# Side-chain changes in a minibinder against a *Phormidesmis* protein

A proline, set in a loop just beyond a run of glycines, marked the site studied here. The target was a *Phormidesmis* protein annotated "prokaryotic membrane lipoprotein lipid attachment site", possibly a single domain of it, and the binder was an 85-residue minibinder. All complexes were modelled, so structures and binding outcomes alike were predictions rather than measurements.

Target sequence: MSNSPRQMLLPLLIAITLAGCAGHPPEPPSVTETSAARADLADRVQFIENYVTFRRKYVKLDYDVMYQNNGGGLIPAPSDWDIRLIAEVPPAEIDDWVPVGADKIAVSQPEWLRELPGSIERNGITEWYRKSGTVVAIDRTRSIVAYWNTTMPE

Starting binder: MKKRIAIVIGYYPGAEDPYAKVYELNEEEGKWELVFAIEVKSKEELLEKLRERYEIVDEEELDKIDEEEIKESKNGNGVYIVEVE

Predicted starting complex, target first:
Amino acid sequence: MSNSPRQMLLPLLIAITLAGCAGHPPEPPSVTETSAARADLADRVQFIENYVTFRRKYVKLDYDVMYQNNGGGLIPAPSDWDIRLIAEVPPAEIDDWVPVGADKIAVSQPEWLRELPGSIERNGITEWYRKSGTVVAIDRTRSIVAYWNTTMPE
Amino acid sequence: MKKRIAIVIGYYPGAEDPYAKVYELNEEEGKWELVFAIEVKSKEELLEKLRERYEIVDEEELDKIDEEEIKESKNGNGVYIVEVE
Repeated sequence: MSNSPRQMLLPLLIAITLAGCAGHPPEPPSVTETSAARADLADRVQFIENYVTFRRKYVKLDYDVMYQNNGGGLIPAPSDWDIRLIAEVPPAEIDDWVPVGADKIAVSQPEWLRELPGSIERNGITEWYRKSGTVVAIDRTRSIVAYWNTTMPE
Repeated sequence: MKKRIAIVIGYYPGAEDPYAKVYELNEEEGKWELVFAIEVKSKEELLEKLRERYEIVDEEELDKIDEEEIKESKNGNGVYIVEVE
């Protein structure tokens, strides 16, 4: 396994931009958008990458993103979000989606997963994990990941 | 001259560590403007960065920042308004 110079440069460039911009790192704008607004996978990936710090490979991607930028108003506050996605991913990368130290949990047919747009099959997913505000479900047979990251209390 | 800063502690989506965003109040516009952000690995590091830019007048407000609560609680993100010079 080797890191290509192009791969190392991309993550390094992002980290340098965020860490090296001591004054004004850009924060993404407030948005409420689902993947129905973008037909092309590349556009969907570019969109989601504005709102999450991780960078993954996707074969298919559907999402429902709510992000509220709470900076710059009368009183700044921590931003809020509810980021939900379902994706088909390369089988070799599926374990990368499970947060380190996550707890296995039991979940049955949650409404948030059913409500995600698109046709990616999501019934019968049995392997679920939670760490803090993040819930991840994986289906190794179909190579499907469902991901939910929210600032809202349960 | 005295001014107010807002220290906003929160997370970027998918991040393992929280961030602190520091805003200064633009008195003319009545708006808070982001000045810098850092990853909060410890309260000591945050205070070092603050003292590099500001002379802290309101030390009592800074004492309210609780490193353990920030790391343990999804609802522990908060806003701290601090007077500086």

That proline, target P76, initially lay against binder A6, V8, Y23 and W32. Nearby, binder P13 sat among target Y51, V52, Y67, W81 and I83. Each mutant was built on and compared with the best design so far, called the reference. All changes were made in the binder.

## 1. G14Q and V35L

With G14Q and V35L, the modelled interface deteriorated. The backbone of loop residue G14 had hydrogen-bonded to target T53, while V35, in strand 3, had only grazed target A22, G23 and H24. The mutant could not be placed reliably. Glutamine may have disfavored a backbone shape accessible to glycine, although V35L could also have contributed.

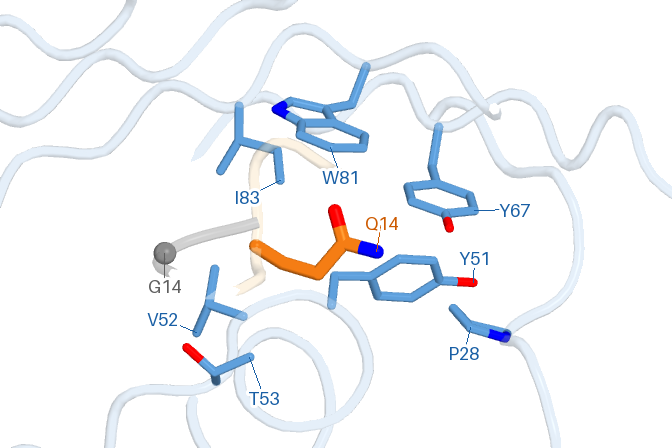
G14Q overlaid on the earlier pose near target V52 and T53, with the old side chain gray, the new one orange and target residues blue. These views use one predicted model apiece and draw its polar contacts as dashes; only those that persist from model to model count as bonds in the text.

## 2. W32L and V79W

W32L and V79W were together predicted to be deleterious. In strand 3, W32 had touched target L74 and P76 and hydrogen-bonded to the L74 backbone; V79, in strand 4, had rested on target A77. No dependable pose emerged. Leucine offered no side-chain donor, and tryptophan may have crowded A77.

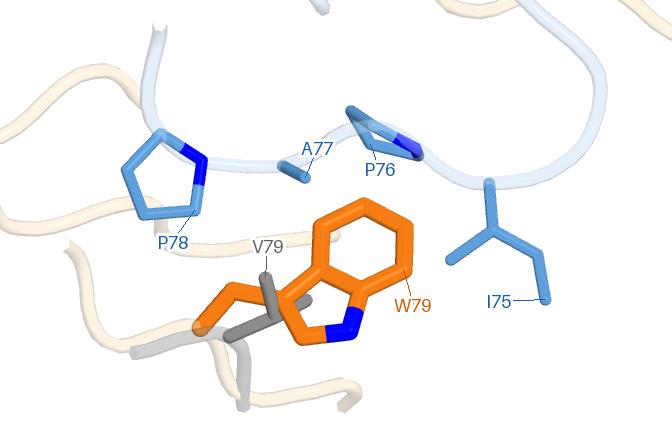
V79W overlaid on the earlier pose beside target P76, A77 and P78.

## 3. V8T and Y23D

Combining V8T with Y23D was expected to hurt. V8, in strand 1, had covered target P76, A77 and P78, and Y23, in strand 2, had met target G71 and P76. Both replacements brought more polarity to a largely nonpolar surface, which may explain why the mutant's placement was uncertain.

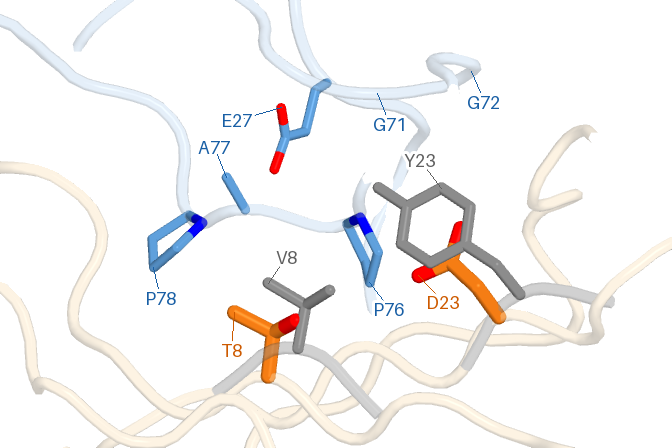
V8T and Y23D with target G71, P76, A77 and P78.

## 4. A15M and Y23F

The pair A15M and Y23F was predicted to destabilize the complex. Loop residue A15 had just brushed target T53. Phenylalanine preserved the ring that had met target G71 and P76, yet no reliable pose resulted. The missing hydroxyl and the added methionine bulk could not be separated as causes.

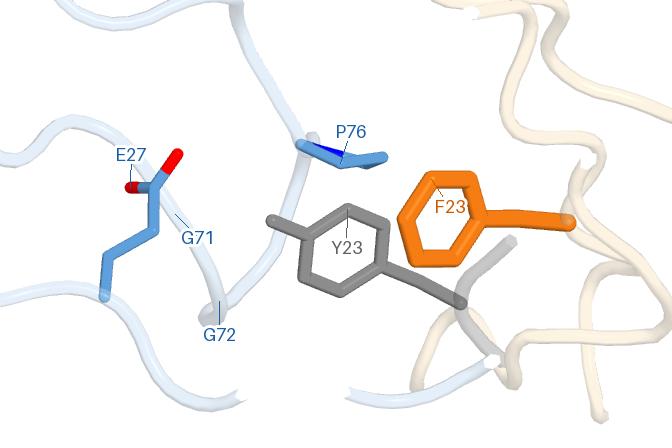
Y23F near target G71, G72 and P76.

## 5. G30E and N75R

G30E and N75R improved the modelled interface, and both entered the reference. Position 30, in strand 3, made no persistent target contact before or after. Loop residue N75 had skimmed target T151, whereas the longer, positively charged arginine formed a salt bridge with target D80. This was a plausible, though not isolated, source of the gain.

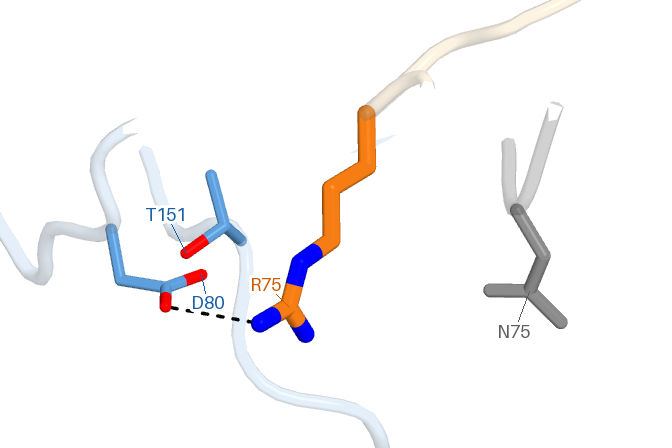
N75R with target D80 and T151.

## 6. Y23G and K74Y

Y23G with K74Y was predicted to be strongly deleterious. Glycine removed the ring lying against target G71 and P76, while loop residue K74 had no lasting contact in this reference. The mutant lacked a trustworthy pose, perhaps through lost packing or a less stable strand 2.

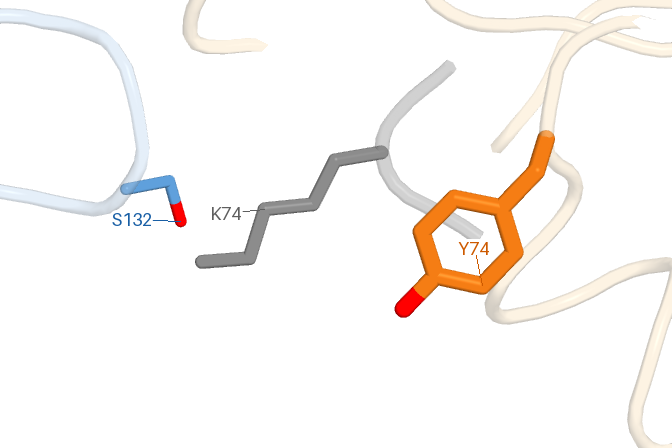
K74Y overlaid on the earlier pose near target S132.

## 7. A6G and K21R

After A6G and K21R, the modelled interface deteriorated sharply. A6, in strand 1, had touched target P76, and K21, in strand 2, had formed a salt bridge with target E27. Arginine retained the charge with a different shape, while glycine removed a methyl group. Without a reliable pose, neither could be singled out.

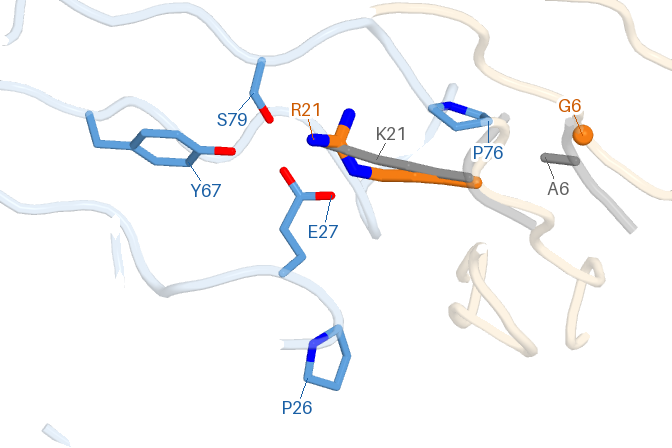
K21R and A6G with target P26, E27 and P76.

## 8. A6I and Y11K

A6I and Y11K were expected to hurt considerably, and the binder's placement became uncertain. Isoleucine enlarged the side chain facing target P76, and lysine replaced a loop aromatic that had leaned on target W81. Alanine may have fitted position 6 closely, but neither glycine nor isoleucine was tested alone.

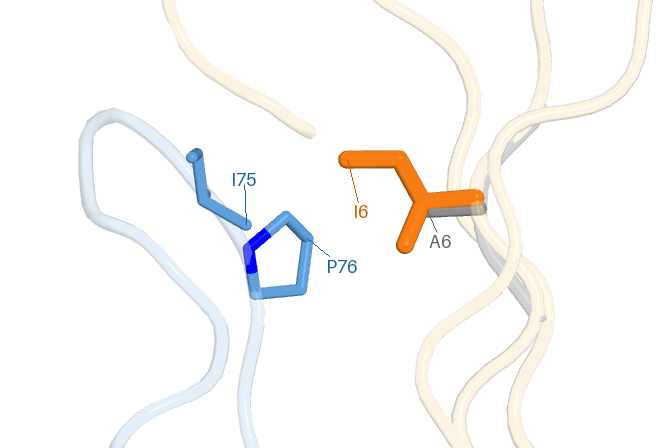
A6I overlaid on the earlier pose beside target I75 and P76.

## 9. V8S and P13A

Marked destabilization of the complex was predicted for V8S with P13A. Serine reduced the nonpolar surface available to target P76, A77 and P78. Alanine removed the ring nestled among target Y51, V52, Y67, W81 and I83, and may have loosened the backbone that hydrogen-bonded to target T53. No convincing pose remained.

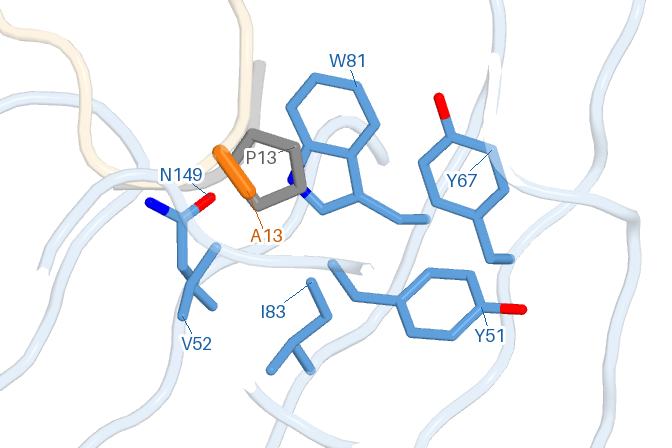
P13A among target Y51, V52, Y67, W81 and I83.

## 10. W32N

W32N alone was predicted to be highly beneficial and became part of the reference. Tryptophan had contacted target P76 and hydrogen-bonded to the target L74 backbone. Asparagine bonded to the backbone of target G71, G73 and L74, and its own backbone paired with G73. The pose shifted, bringing binder L25 onto target L74 and binder I81 onto target I75. A compact amide apparently suited the exposed peptide groups of this glycine-rich loop better than a bulky indole.

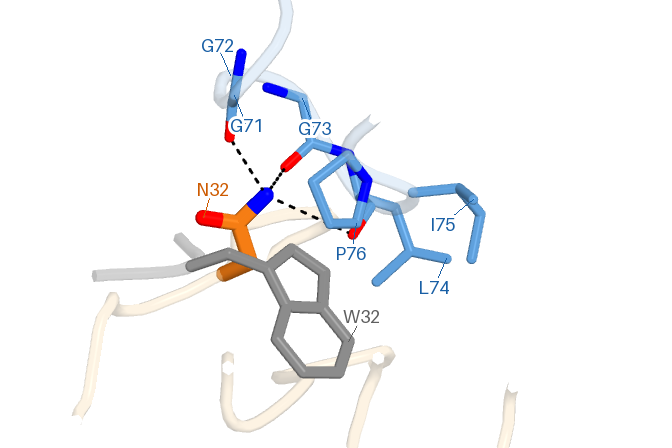
W32N beside the target loop from G71 to P76.

## 11. G78E

G78E was expected to hurt, and glycine was retained. This strand 4 position had made no sustained contact, and glutamate only grazed target P78. Binder Y12 gained packing on target H24, and binder E16 a salt bridge with target K131, so the contacts did not explain the decline.

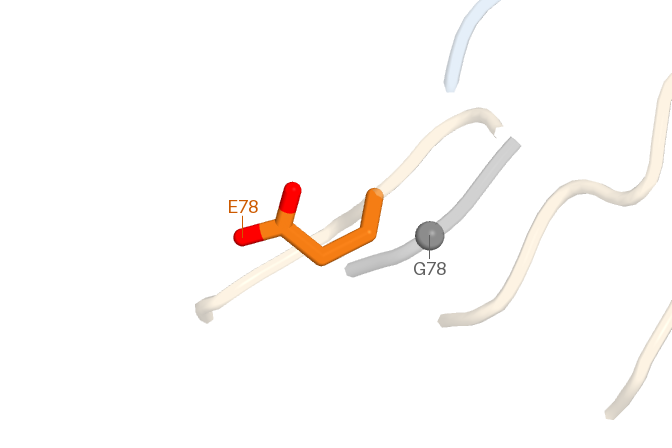
Close-up of G78E, with no target residue near enough to be drawn.

## 12. A37V and D58N

A37V and D58N were predicted to stabilize the complex, and both were kept. In strand 3, A37 had rested on target P25, whereas valine lightly touched target H24. Loop position 58 lost a negative charge but had no regular contact in either form. Binder K74 gained packing on target S132, though the source of the benefit remained unclear.

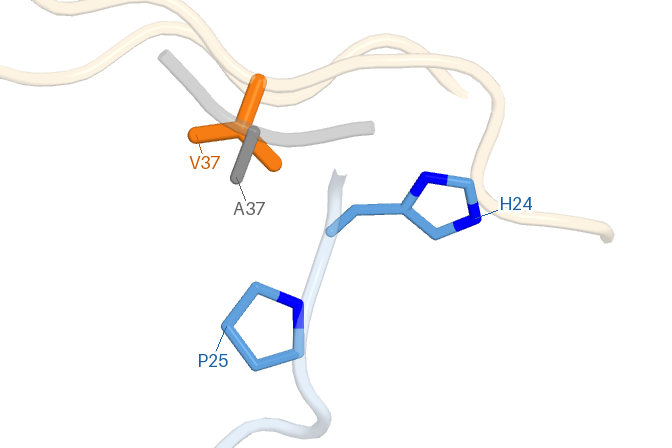
A37V with target H24 and P25.

## 13. L25T and S73V

The modelled interface deteriorated greatly with L25T and S73V. In strand 2, the shorter threonine scarcely reached target L74, which leucine had packed against. Position 73, in helix 3, remained in marginal contact with target S132. As the pose shifted, binder N32 gained target P76 but lost its bond to G71, and binder K74 and I81 left target S132 and I75, respectively. Leucine may therefore have helped anchor the arrangement.

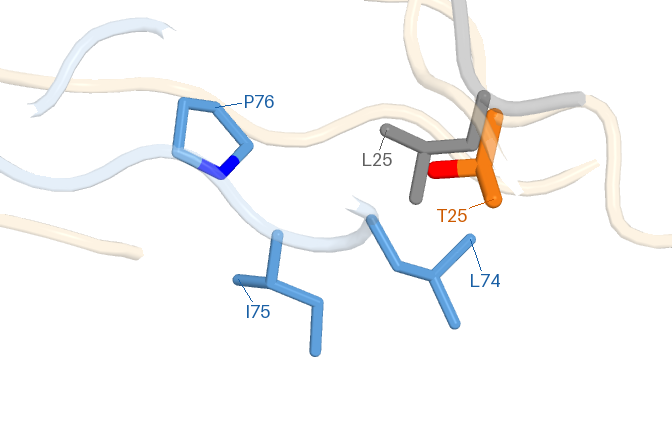
L25T with target L74, I75 and P76.

## 14. E39D and K41F

E39D and K41F were expected to help, and both joined the reference. Neither loop position had engaged the target steadily; afterwards D39 just brushed target H24, and F41 still made no lasting contact. Binder N32 gained packing on target P76, while binder R75 lost it on target T151. Any benefit was probably indirect.

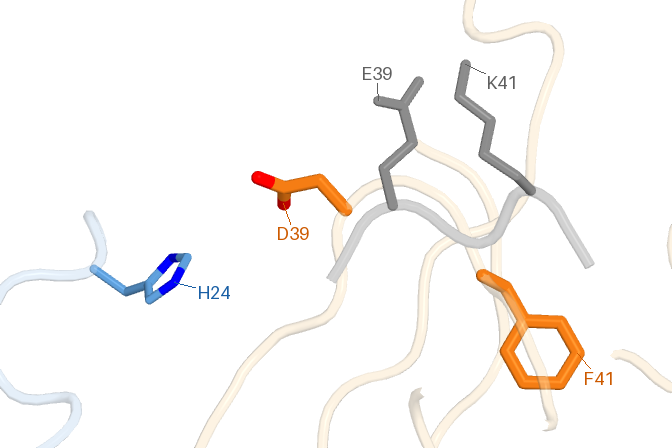
E39D and K41F with target H24.

## 15. Y12K and E29G

Introducing Y12K and E29G into the binder's loops was predicted to be deleterious. Lysine packed on target T53 as tyrosine had, and G29 grazed target L74, where glutamate had made no steady contact. Binder L25 moved from target L74 to P76. Binder N32 gained a bond to the L74 backbone but lost its G71 bond and its backbone pairing with G73, suggesting a poorer fit to that target loop.

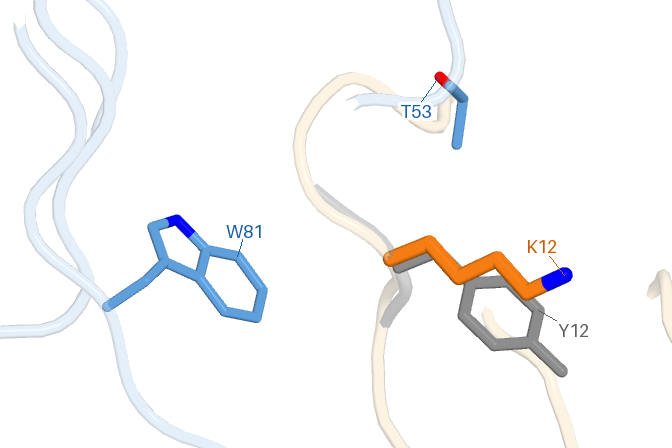
Y12K with target T53 and W81.

## 16. Y11A and F36Y

Y11A with F36Y was predicted to destabilize the complex. Position 11 only skimmed target W81 with either side chain, and position 36, in strand 3, had no persistent contact before or after. Binder N32 lost its packing on target P76, but the contacts offered little further explanation.

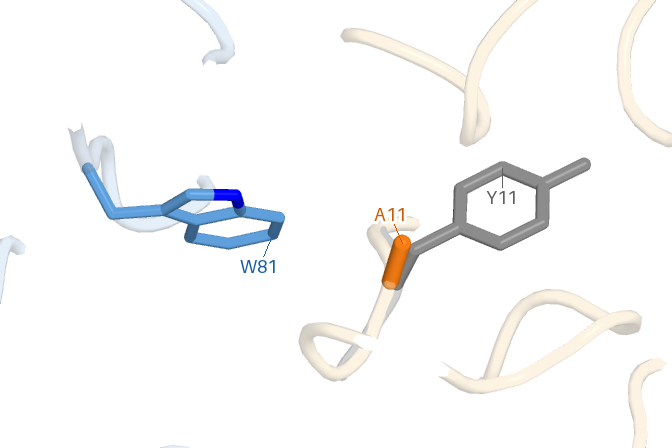
Y11A beside target W81.

## 17. A20V and N32S

A20V and N32S were expected to hurt substantially. Position 20, in strand 2, made no steady contact either way. S32 kept the bonds to target G73 and the packing on P76 but lacked the bond to G71, perhaps because serine was too short. Binder Y19 gained a hydrogen bond to target E27. However, binder Y12 left target T53, and binder P13 lost its packing on target Y51 and its backbone pairing with T53.

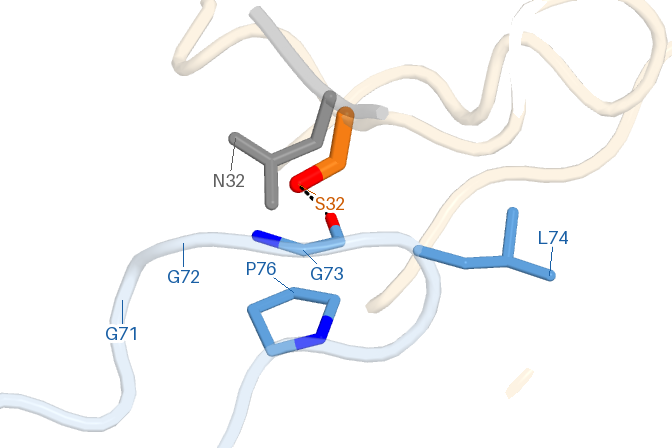
N32S with target G71, G73 and P76.

## What the predictions favored

The best design was mutant 14, carrying G30E, W32N, A37V, E39D, K41F, D58N and N75R. Its interface was modelled with confidence and was predicted to be far better than the starting one.

Final binder: MKKRIAIVIGYYPGAEDPYAKVYELNEEEEKNELVFVIDVFSKEELLEKLRERYEIVNEEELDKIDEEEIKESKRGNGVYIVEVE

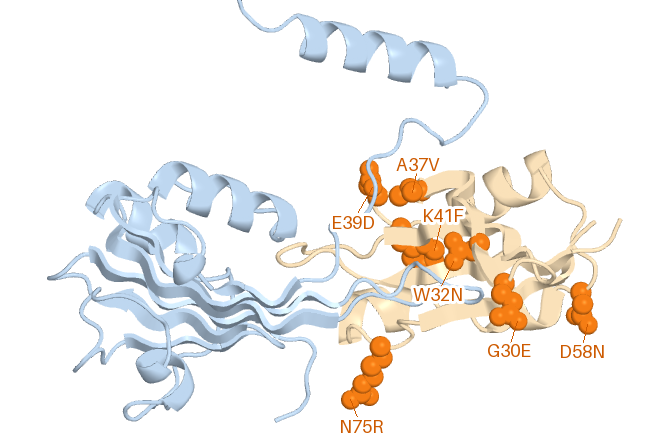
The final complex, with the target pale blue, the binder pale orange and side chains differing from the start as orange spheres.

At the target's glycine-rich loop, the predictions favored asparagine at binder position 32, the only gain traced to a single change. Its hydrogen bond to target G71 seemed important, since mutants 13, 15 and 17 each lost it and fared worse. Nonpolar surfaces covered the adjoining stretch: binder L25 on target L74, I81 on I75, A6 and Y23 on P76, V8 across P76 to P78, and V79 on A77.

At the target's aromatic pocket, the favored arrangement was binder P13, with Y12 packing on target T53 and the P13 and G14 backbone hydrogen-bonding to it. At the edge, binder K21 supplied a positive charge to target E27, and binder V37 packed on target H24. The salt bridge from binder R75 was not among the final contacts.

The predictions argued against polar replacements at binder position 8, resizing position 6, shortening 25, replacing P13, G14 or Y23, and placing leucine or serine at 32. These cautions came from paired changes and remained tentative, whereas G78E was predicted to be deleterious on its own.